# Changing an antibody Fv against a bacterial ABM domain-containing protein

A tyrosine stands among charged neighbors on one strand of the target, a bacterial ABM domain-containing protein. An arginine and an aspartate precede it, and a glutamate follows. The starting antibody Fv meets this strand and the nearby helices mainly through its VH loops.

Target sequence, possibly one domain of the protein: MTNRTGAVRLSGFLRCASVEDIQLVETHLPEHLRLTRAEPGCISFDVTQTDDPLIWRVEELFVDRAAFDFHQQRTRASEWFAATSAIPRDYEITAVA

Starting design: VH: EVQLQQSGAELVKPGASVKLSCTASGFDIRDEPMHWVKQRPEKGLEWIGRIDLLYGNLKYDPKFQDKATITADTSSNTAYLQLSSLTSEDTAVYYCAGGRLFTPKYWGQGTTLTVSS VL: DIQMTQSPASLSASVGETVTITCRASGNIKKDLAWYQQKQGKSPQLLVYNADELADGVPSRFSGSGSGTQYSLKINSLQPEDFGSYYCQHYKGNLLTFGGGTKLEIK

Here is the predicted structure of the unmutated complex.
Amino acid sequence: MTNRTGAVRLSGFLRCASVEDIQLVETHLPEHLRLTRAEPGCISFDVTQTDDPLIWRVEELFVDRAAFDFHQQRTRASEWFAATSAIPRDYEITAVA
Amino acid sequence: EVQLQQSGAELVKPGASVKLSCTASGFDIRDEPMHWVKQRPEKGLEWIGRIDLLYGNLKYDPKFQDKATITADTSSNTAYLQLSSLTSEDTAVYYCAGGRLFTPKYWGQGTTLTVSS
Amino acid sequence: DIQMTQSPASLSASVGETVTITCRASGNIKKDLAWYQQKQGKSPQLLVYNADELADGVPSRFSGSGSGTQYSLKINSLQPEDFGSYYCQHYKGNLLTFGGGTKLEIK
Repeated sequence: MTNRTGAVRLSGFLRCASVEDIQLVETHLPEHLRLTRAEPGCISFDVTQTDDPLIWRVEELFVDRAAFDFHQQRTRASEWFAATSAIPRDYEITAVA
Repeated sequence: EVQLQQSGAELVKPGASVKLSCTASGFDIRDEPMHWVKQRPEKGLEWIGRIDLLYGNLKYDPKFQDKATITADTSSNTAYLQLSSLTSEDTAVYYCAGGRLFTPKYWGQGTTLTVSS
Repeated sequence: DIQMTQSPASLSASVGETVTITCRASGNIKKDLAWYQQKQGKSPQLLVYNADELADGVPSRFSGSGSGTQYSLKINSLQPEDFGSYYCQHYKGNLLTFGGGTKLEIK
């Protein structure tokens, strides 16, 4: 997928501290992926486990800032966030020029 | 481009409080963490803490938990460091830094705080 | 709390030499380590994160390495603009802890 002017990209890592954190991610991620990918402004949304089982790579792309803000509002109210909010989110967010 | 612009030098008396500011451009404090770091003259760097508005988290180094208060104002894209009950040990340059949760990549120019009786 | 011991405290070297600065952690930090450069009178700048990943725009003569408790920053073919202070920083346990620093002076 190509980047578009005005698009918002988030990339980085979800850094689990324990097997319990991994289980929370595995339990709640499928629904979070489904709901996020159904958002009208979501271009791509990927969360994949790396070679270190505790570390999950996160790559997100949204059509514009409003789409990203909508996603963040929905996420904060979700079962996904309730379950995983204590897991550090080591992200960088950039606007595509 | 990202710029972090810090407030000017402060000269304050022991026992007072001070509030330092850091205004970002090209960097949205709603999205990425803002850290505060202390550096005493000819001394190393000490992390004070961070605010991560995206996920609602404040984190302090325990040494600063009763000394420092980190806040932010999203409407002005500004983070603040308030230091209370100032002593000569608080004399230092204070940096804001941001861009990542653990490895900040953008740094302000520093604010010199002098606590002098 | 995991402490960082950085060595040497100061180092003199000539342009063109290769230098190595080390940090030892008091416990396993699993490559949760960064290196910063601070030139005199300037703000710190990120050089390396995750022990061995170069930050954007950092010259390839800088490299990080290490695992467990022992980590190193190597500067190949030292340039005049490389003098200044260097700091390691671990981020294990959701806290940021800096080493004591190394002052690099050009002979």

Every binding effect described here, like every structure, is a computational prediction and not a measurement. Antibody residues are marked VH or VL and numbered sequentially along each chain. Each round tests a change against the incumbent, the best design so far.

## Round 1: VH D31N

VH D31N comes out behind in the prediction. In CDR-H1, the aspartate forms a salt bridge with target R65 and rests against target I93. Asparagine keeps the packing but offers the arginine only a neutral hydrogen bond, which suggests that the charge matters.

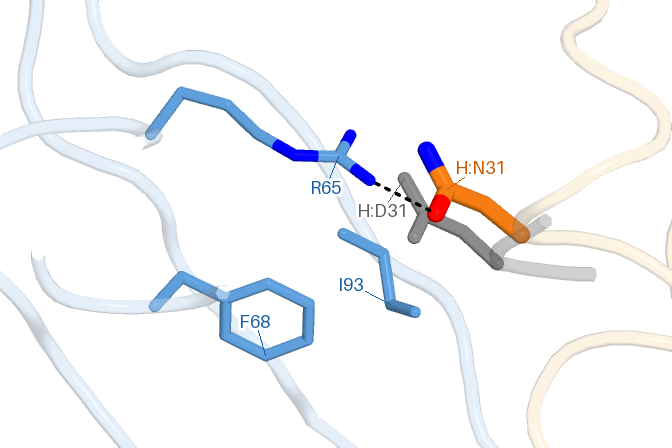
VH D31N with target R65, F68 and I93; in close-ups the old side chain is gray, the new one orange and target residues blue. Throughout, dashed lines are the polar contacts of just the one model drawn; the discussion ignores those that don't recur across predictions.

## Round 2: VH K105Y

VH K105Y is computed to be strongly unfavorable. This CDR-H3 lysine pairs with target E92, whereas the tyrosine variant cannot be placed reliably on the target. Lost charge and added bulk cannot be told apart here.

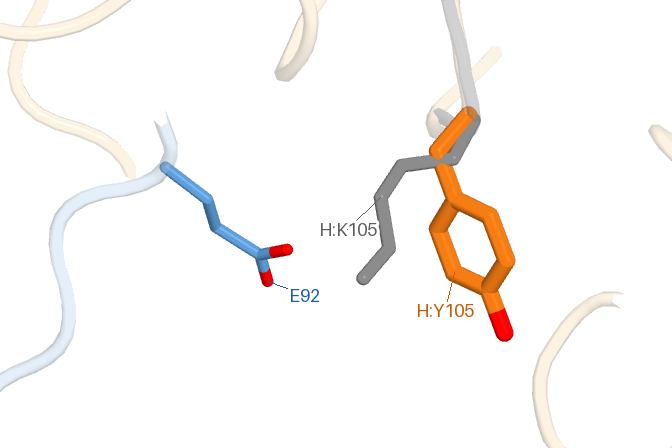
VH K105Y, laid onto the earlier design's pose, beside target E92.

## Round 3: VH R100M

VH R100M is expected to reduce affinity sharply. From CDR-H3, the arginine makes a salt bridge with target D90, hydrogen-bonds to its backbone and lies against target E92. Methionine yields no dependable model of the complex, plausibly because it brings this acidic stretch neither charge nor a side-chain hydrogen-bond donor.

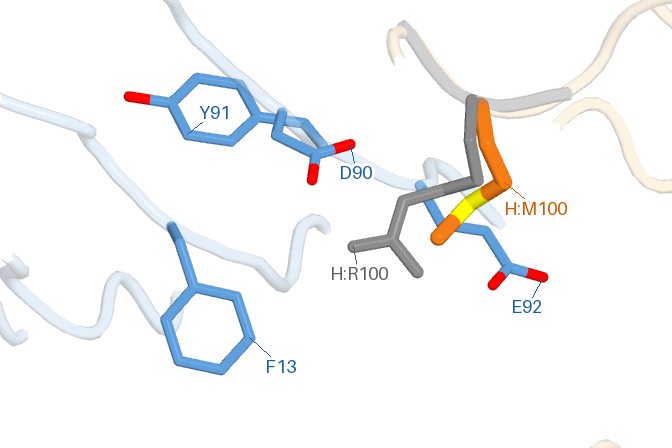
VH R100M, laid onto the earlier design's pose, with target F13, D90, Y91 and E92.

## Round 4: VH N57Q

VH N57Q comes out far ahead in the prediction and becomes the incumbent. The CDR-H2 asparagine has no lasting contact with the target. Glutamine hydrogen-bonds to the backbone of target S85, probably because an extra methylene brings the same amide within reach. Elsewhere, VL N94 gains packing against target P88.

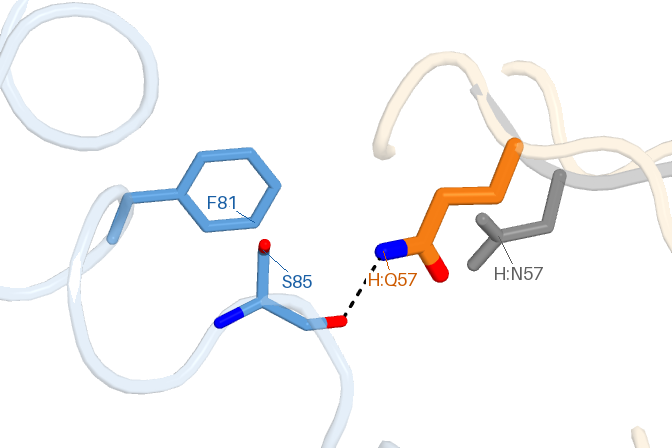
VH N57Q with target F81 and S85.

## Round 5: VH E32K

VH E32K is computed to be favorable and is carried forward. In the incumbent, this CDR-H1 glutamate only grazes target E92 and I93, and lysine just brushes the latter. Nearby, VH R30 gains a salt bridge with target D69. The benefit may come from that pair, or from removing a negative charge near an acidic strand.

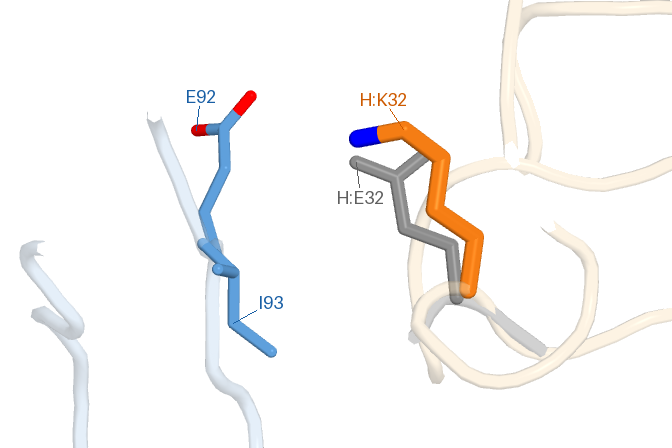
VH E32K with target E92 and I93.

## Round 6: VH F102D

With VH F102D, the design falls far behind in the prediction. The CDR-H3 phenylalanine lies against target R15 and P88, while the aspartate variant has no trustworthy placement. An acid might seem a good partner for arginine, but this patch appears to prefer a broad ring.

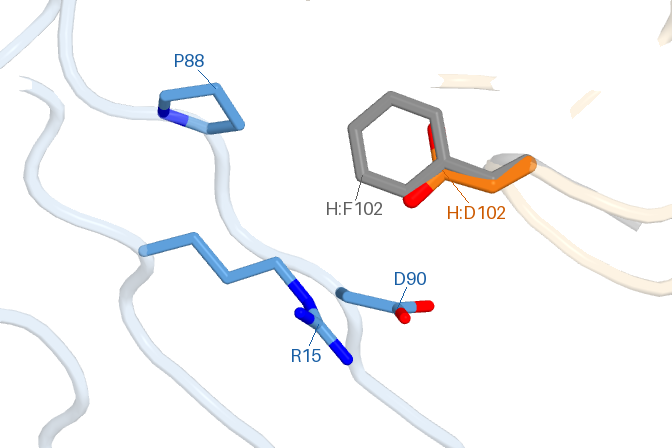
VH F102D, laid onto the earlier design's pose, with target R15, P88 and D90.

## Round 7: VH D31G

VH D31G is expected to reduce affinity greatly. Glycine gives up the salt bridge to target R65 and scarcely reaches target I93. The VH R30 bridge to target D69 and the VH L54 backbone hydrogen bond to target Q72 also disappear. Together with the milder asparagine result, this suggests that both charge and packing contribute.

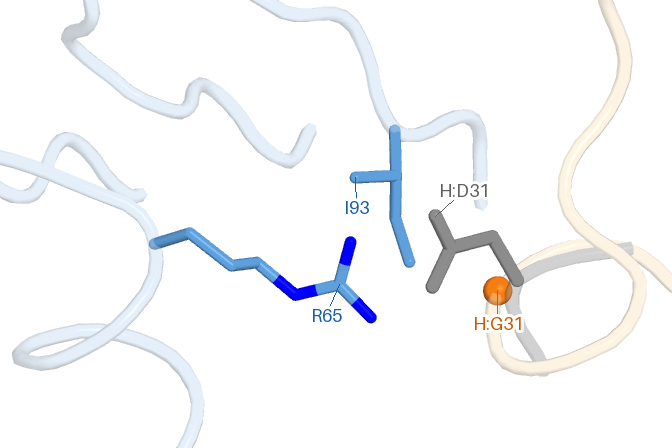
VH D31G with target R65 and I93.

## Round 8: VH L101S

VH L101S is computed to be about neutral, so the incumbent stays. The CDR-H3 leucine sits against target P88 and D90. Serine loses the proline contact but hydrogen-bonds to the backbone of target R89 and, through its own backbone, to target D90. VH R30 loses its salt bridge, and the gains and losses may cancel.

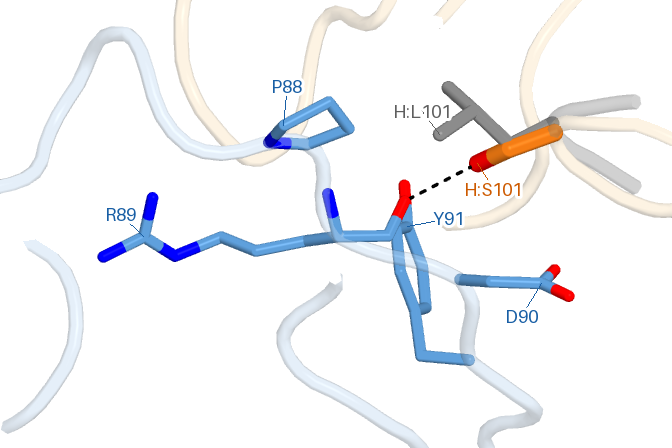
VH L101S with target P88, R89, D90 and Y91.

## Round 9: VH Y55S

The prediction puts VH Y55S far behind. This CDR-H2 tyrosine nestles among target F81, R89 and Y91, and serine retains only the arginine contact. Despite some new contacts elsewhere, VH L54 loses its packing against target Q72, and VH R100 its salt bridges to target D90 and E92. The ring may help seat the wider interface.

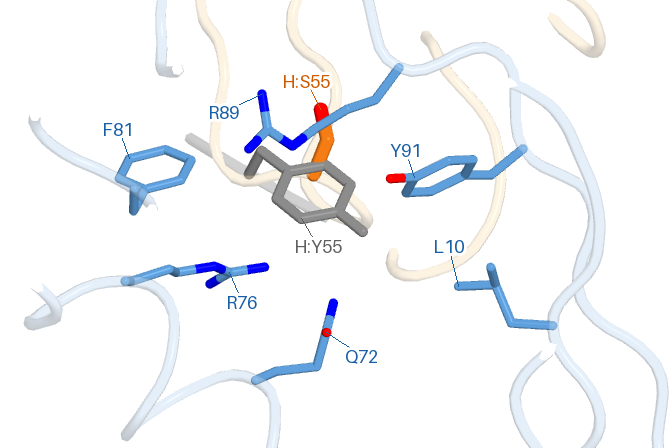
VH Y55S among target residues including F81, R89 and Y91.

## Round 10: VH R30E

VH R30E leaves predicted affinity about unchanged and is not kept. The CDR-H1 arginine pairs with target D69 but also lies near the positive target R65. Glutamate has neither interaction and touches target M1 instead. Removing an attraction and a repulsion together plausibly evens out.

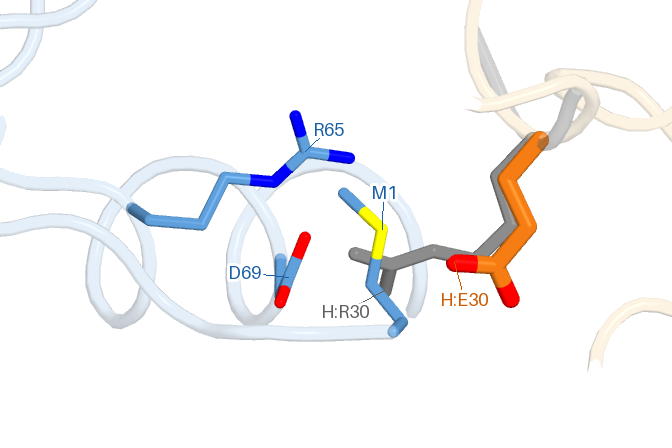
VH R30E with target M1, R65 and D69.

## Round 11: VH Y55D

VH Y55D is computed to be highly unfavorable. Aspartate still touches target F81 and R89 but no longer target Y91, and VH Q57 loses its hydrogen bond to target S85. A small charged group probably pays to shed water here without replacing the ring's surface.

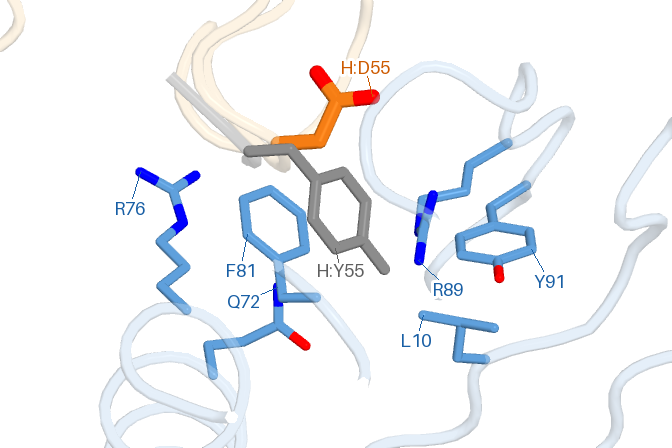
VH Y55D among target residues including F81, R89 and Y91.

## Round 12: VH L101N

VH L101N comes out about level in the prediction, and leucine stays. Asparagine trades the contact with target P88 for packing and hydrogen bonds along target R89, D90 and Y91. Meanwhile, VH R30 parts from both its charged neighbors, and VH L54 loses its backbone bond to target Q72. Richer local contacts need not improve the whole.

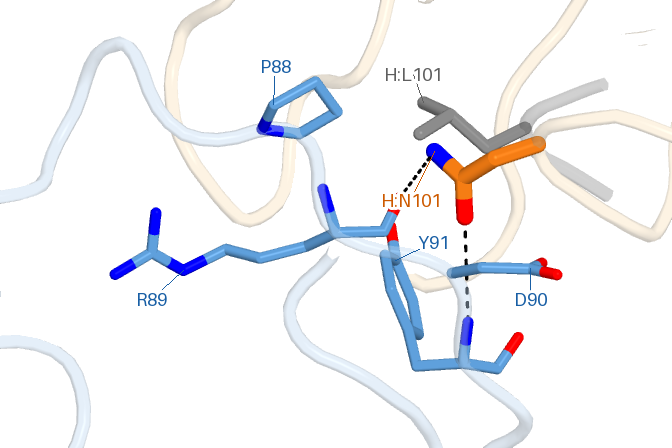
VH L101N with target P88, R89, D90 and Y91.

## Round 13: VH K105A

VH K105A is expected to enhance affinity and joins the incumbent. By now the lysine only skims target E92, and alanine makes no persistent contact. Elsewhere, VL K30 gains a salt bridge with target D52, so the benefit may be indirect. Tyrosine's earlier result now looks more like a problem of bulk than of charge, although it comes from a different incumbent.

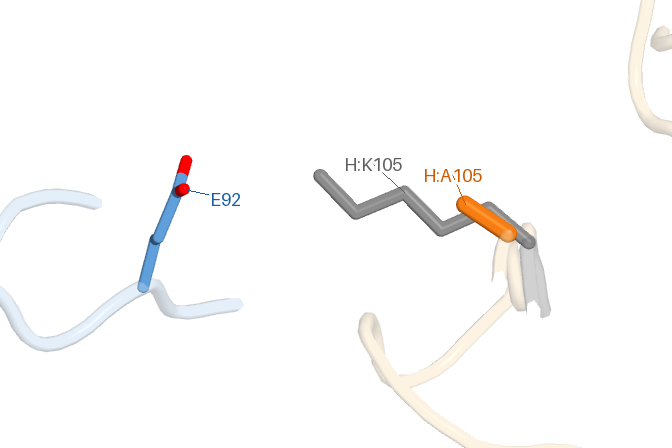
VH K105A with target E92.

## Round 14: VL D32Q

VL D32Q comes out far behind in the prediction. The CDR-L1 aspartate forms a salt bridge with target R15, while neutral glutamine finds no steady partner, so the charge appears important. VH P33 and VH D52 also lose their contacts with target Y91.

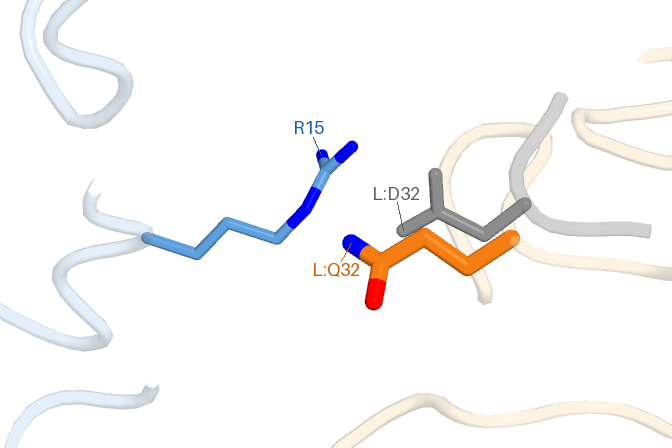
VL D32Q with target R15.

## Round 15: VH G56Y

VH G56Y is computed to be unfavorable. The CDR-H2 glycine hardly meets target R76, and tyrosine packs against it. However, VH P33 and VH D52 let go of target Y91, which may outweigh the added surface.

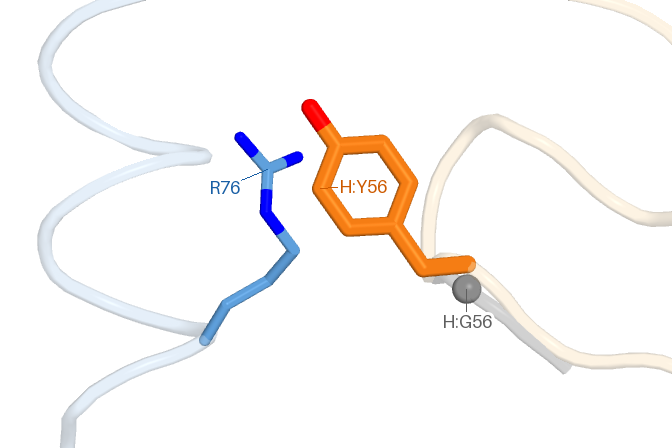
VH G56Y with target R76.

## Round 16: VH Y55Q

A large reduction in affinity is expected from VH Y55Q. Glutamine reaches target R89 and Y91 but misses target F81, and the VH P33 and VH D52 contacts with target Y91 are lost. A flexible amide seems a poor substitute for a rigid aromatic face.

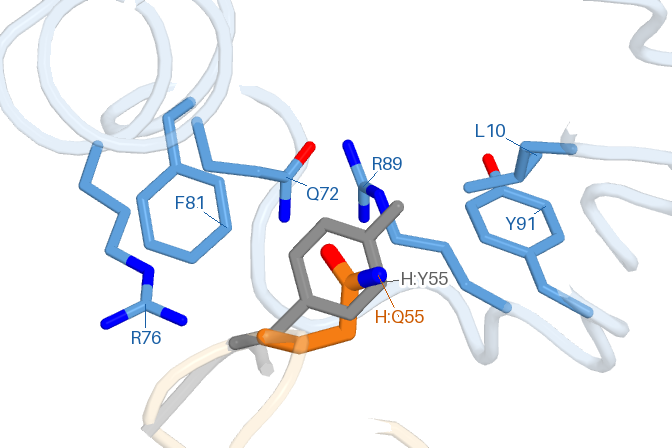
VH Y55Q among target residues including F81, R89 and Y91.

## Round 17: VH Y55E

VH Y55E is computed to be strongly unfavorable. Glutamate keeps and loses the same contacts as glutamine, and adds a salt bridge with target R89. Even a complementary charge apparently cannot make up for the ring.

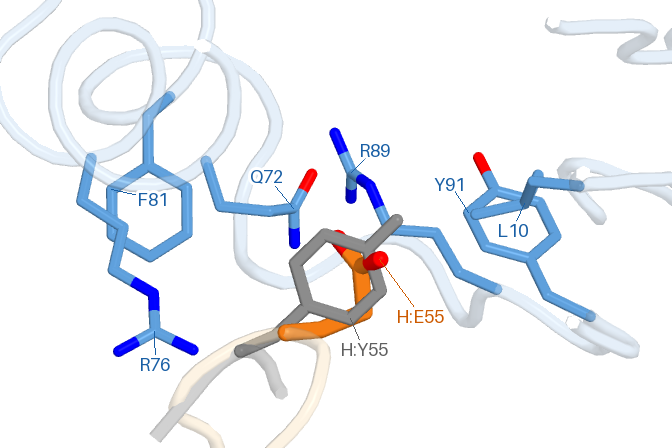
VH Y55E among target residues including F81, R89 and Y91.

## Round 18: VH G56S

VH G56S comes out behind in the prediction. Like glycine, serine only grazes target R76, yet VH P33 and VH D52 again lose hold of target Y91. Since a small and a large side chain both set the design back, the loop may need a backbone shape that glycine adopts most easily.

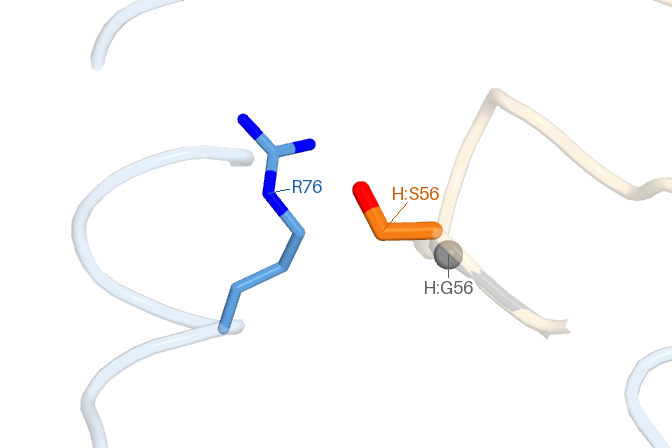
VH G56S with target R76.

## The final design: VH E32K, N57Q and K105A

The best design overall carries these three changes and comes out far ahead of the start in the prediction, with a confidently modelled interface.

Final sequence: VH: EVQLQQSGAELVKPGASVKLSCTASGFDIRDKPMHWVKQRPEKGLEWIGRIDLLYGQLKYDPKFQDKATITADTSSNTAYLQLSSLTSEDTAVYYCAGGRLFTPAYWGQGTTLTVSS VL: DIQMTQSPASLSASVGETVTITCRASGNIKKDLAWYQQKQGKSPQLLVYNADELADGVPSRFSGSGSGTQYSLKINSLQPEDFGSYYCQHYKGNLLTFGGGTKLEIK

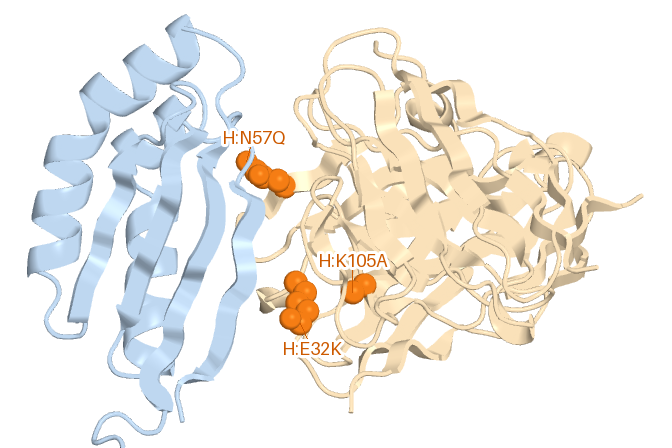
The final complex, with the target pale blue, the binder pale orange and the side chains changed by VH E32K, N57Q and K105A as orange spheres.

## What this target wants from a binder

The predictions favor aromatic packing surrounded by matched charges. VH Y55 fits among target F81, R89 and Y91, and VH F102 lies against target R15. Around them, VH R100 pairs with target D90 and E92, VH D31 with target R65, and VL D32 with target R15.

At the margins, the predictions favor glutamine at VH 57, long enough to reach the target backbone, along with lysine over glutamate at VH 32 and a small alanine at VH 105. VH 30 and VH 101 tolerate the replacements tried, without computed gain.

They disfavor small or polar substitutes for the two aromatic rings, neutral residues at VH 31, VH 100 or VL 32, tyrosine at VH 105, and replacing glycine at VH 56. Several disfavored changes also separate VH P33 and VH D52 from target Y91, so a new contact is best judged alongside what it disturbs elsewhere.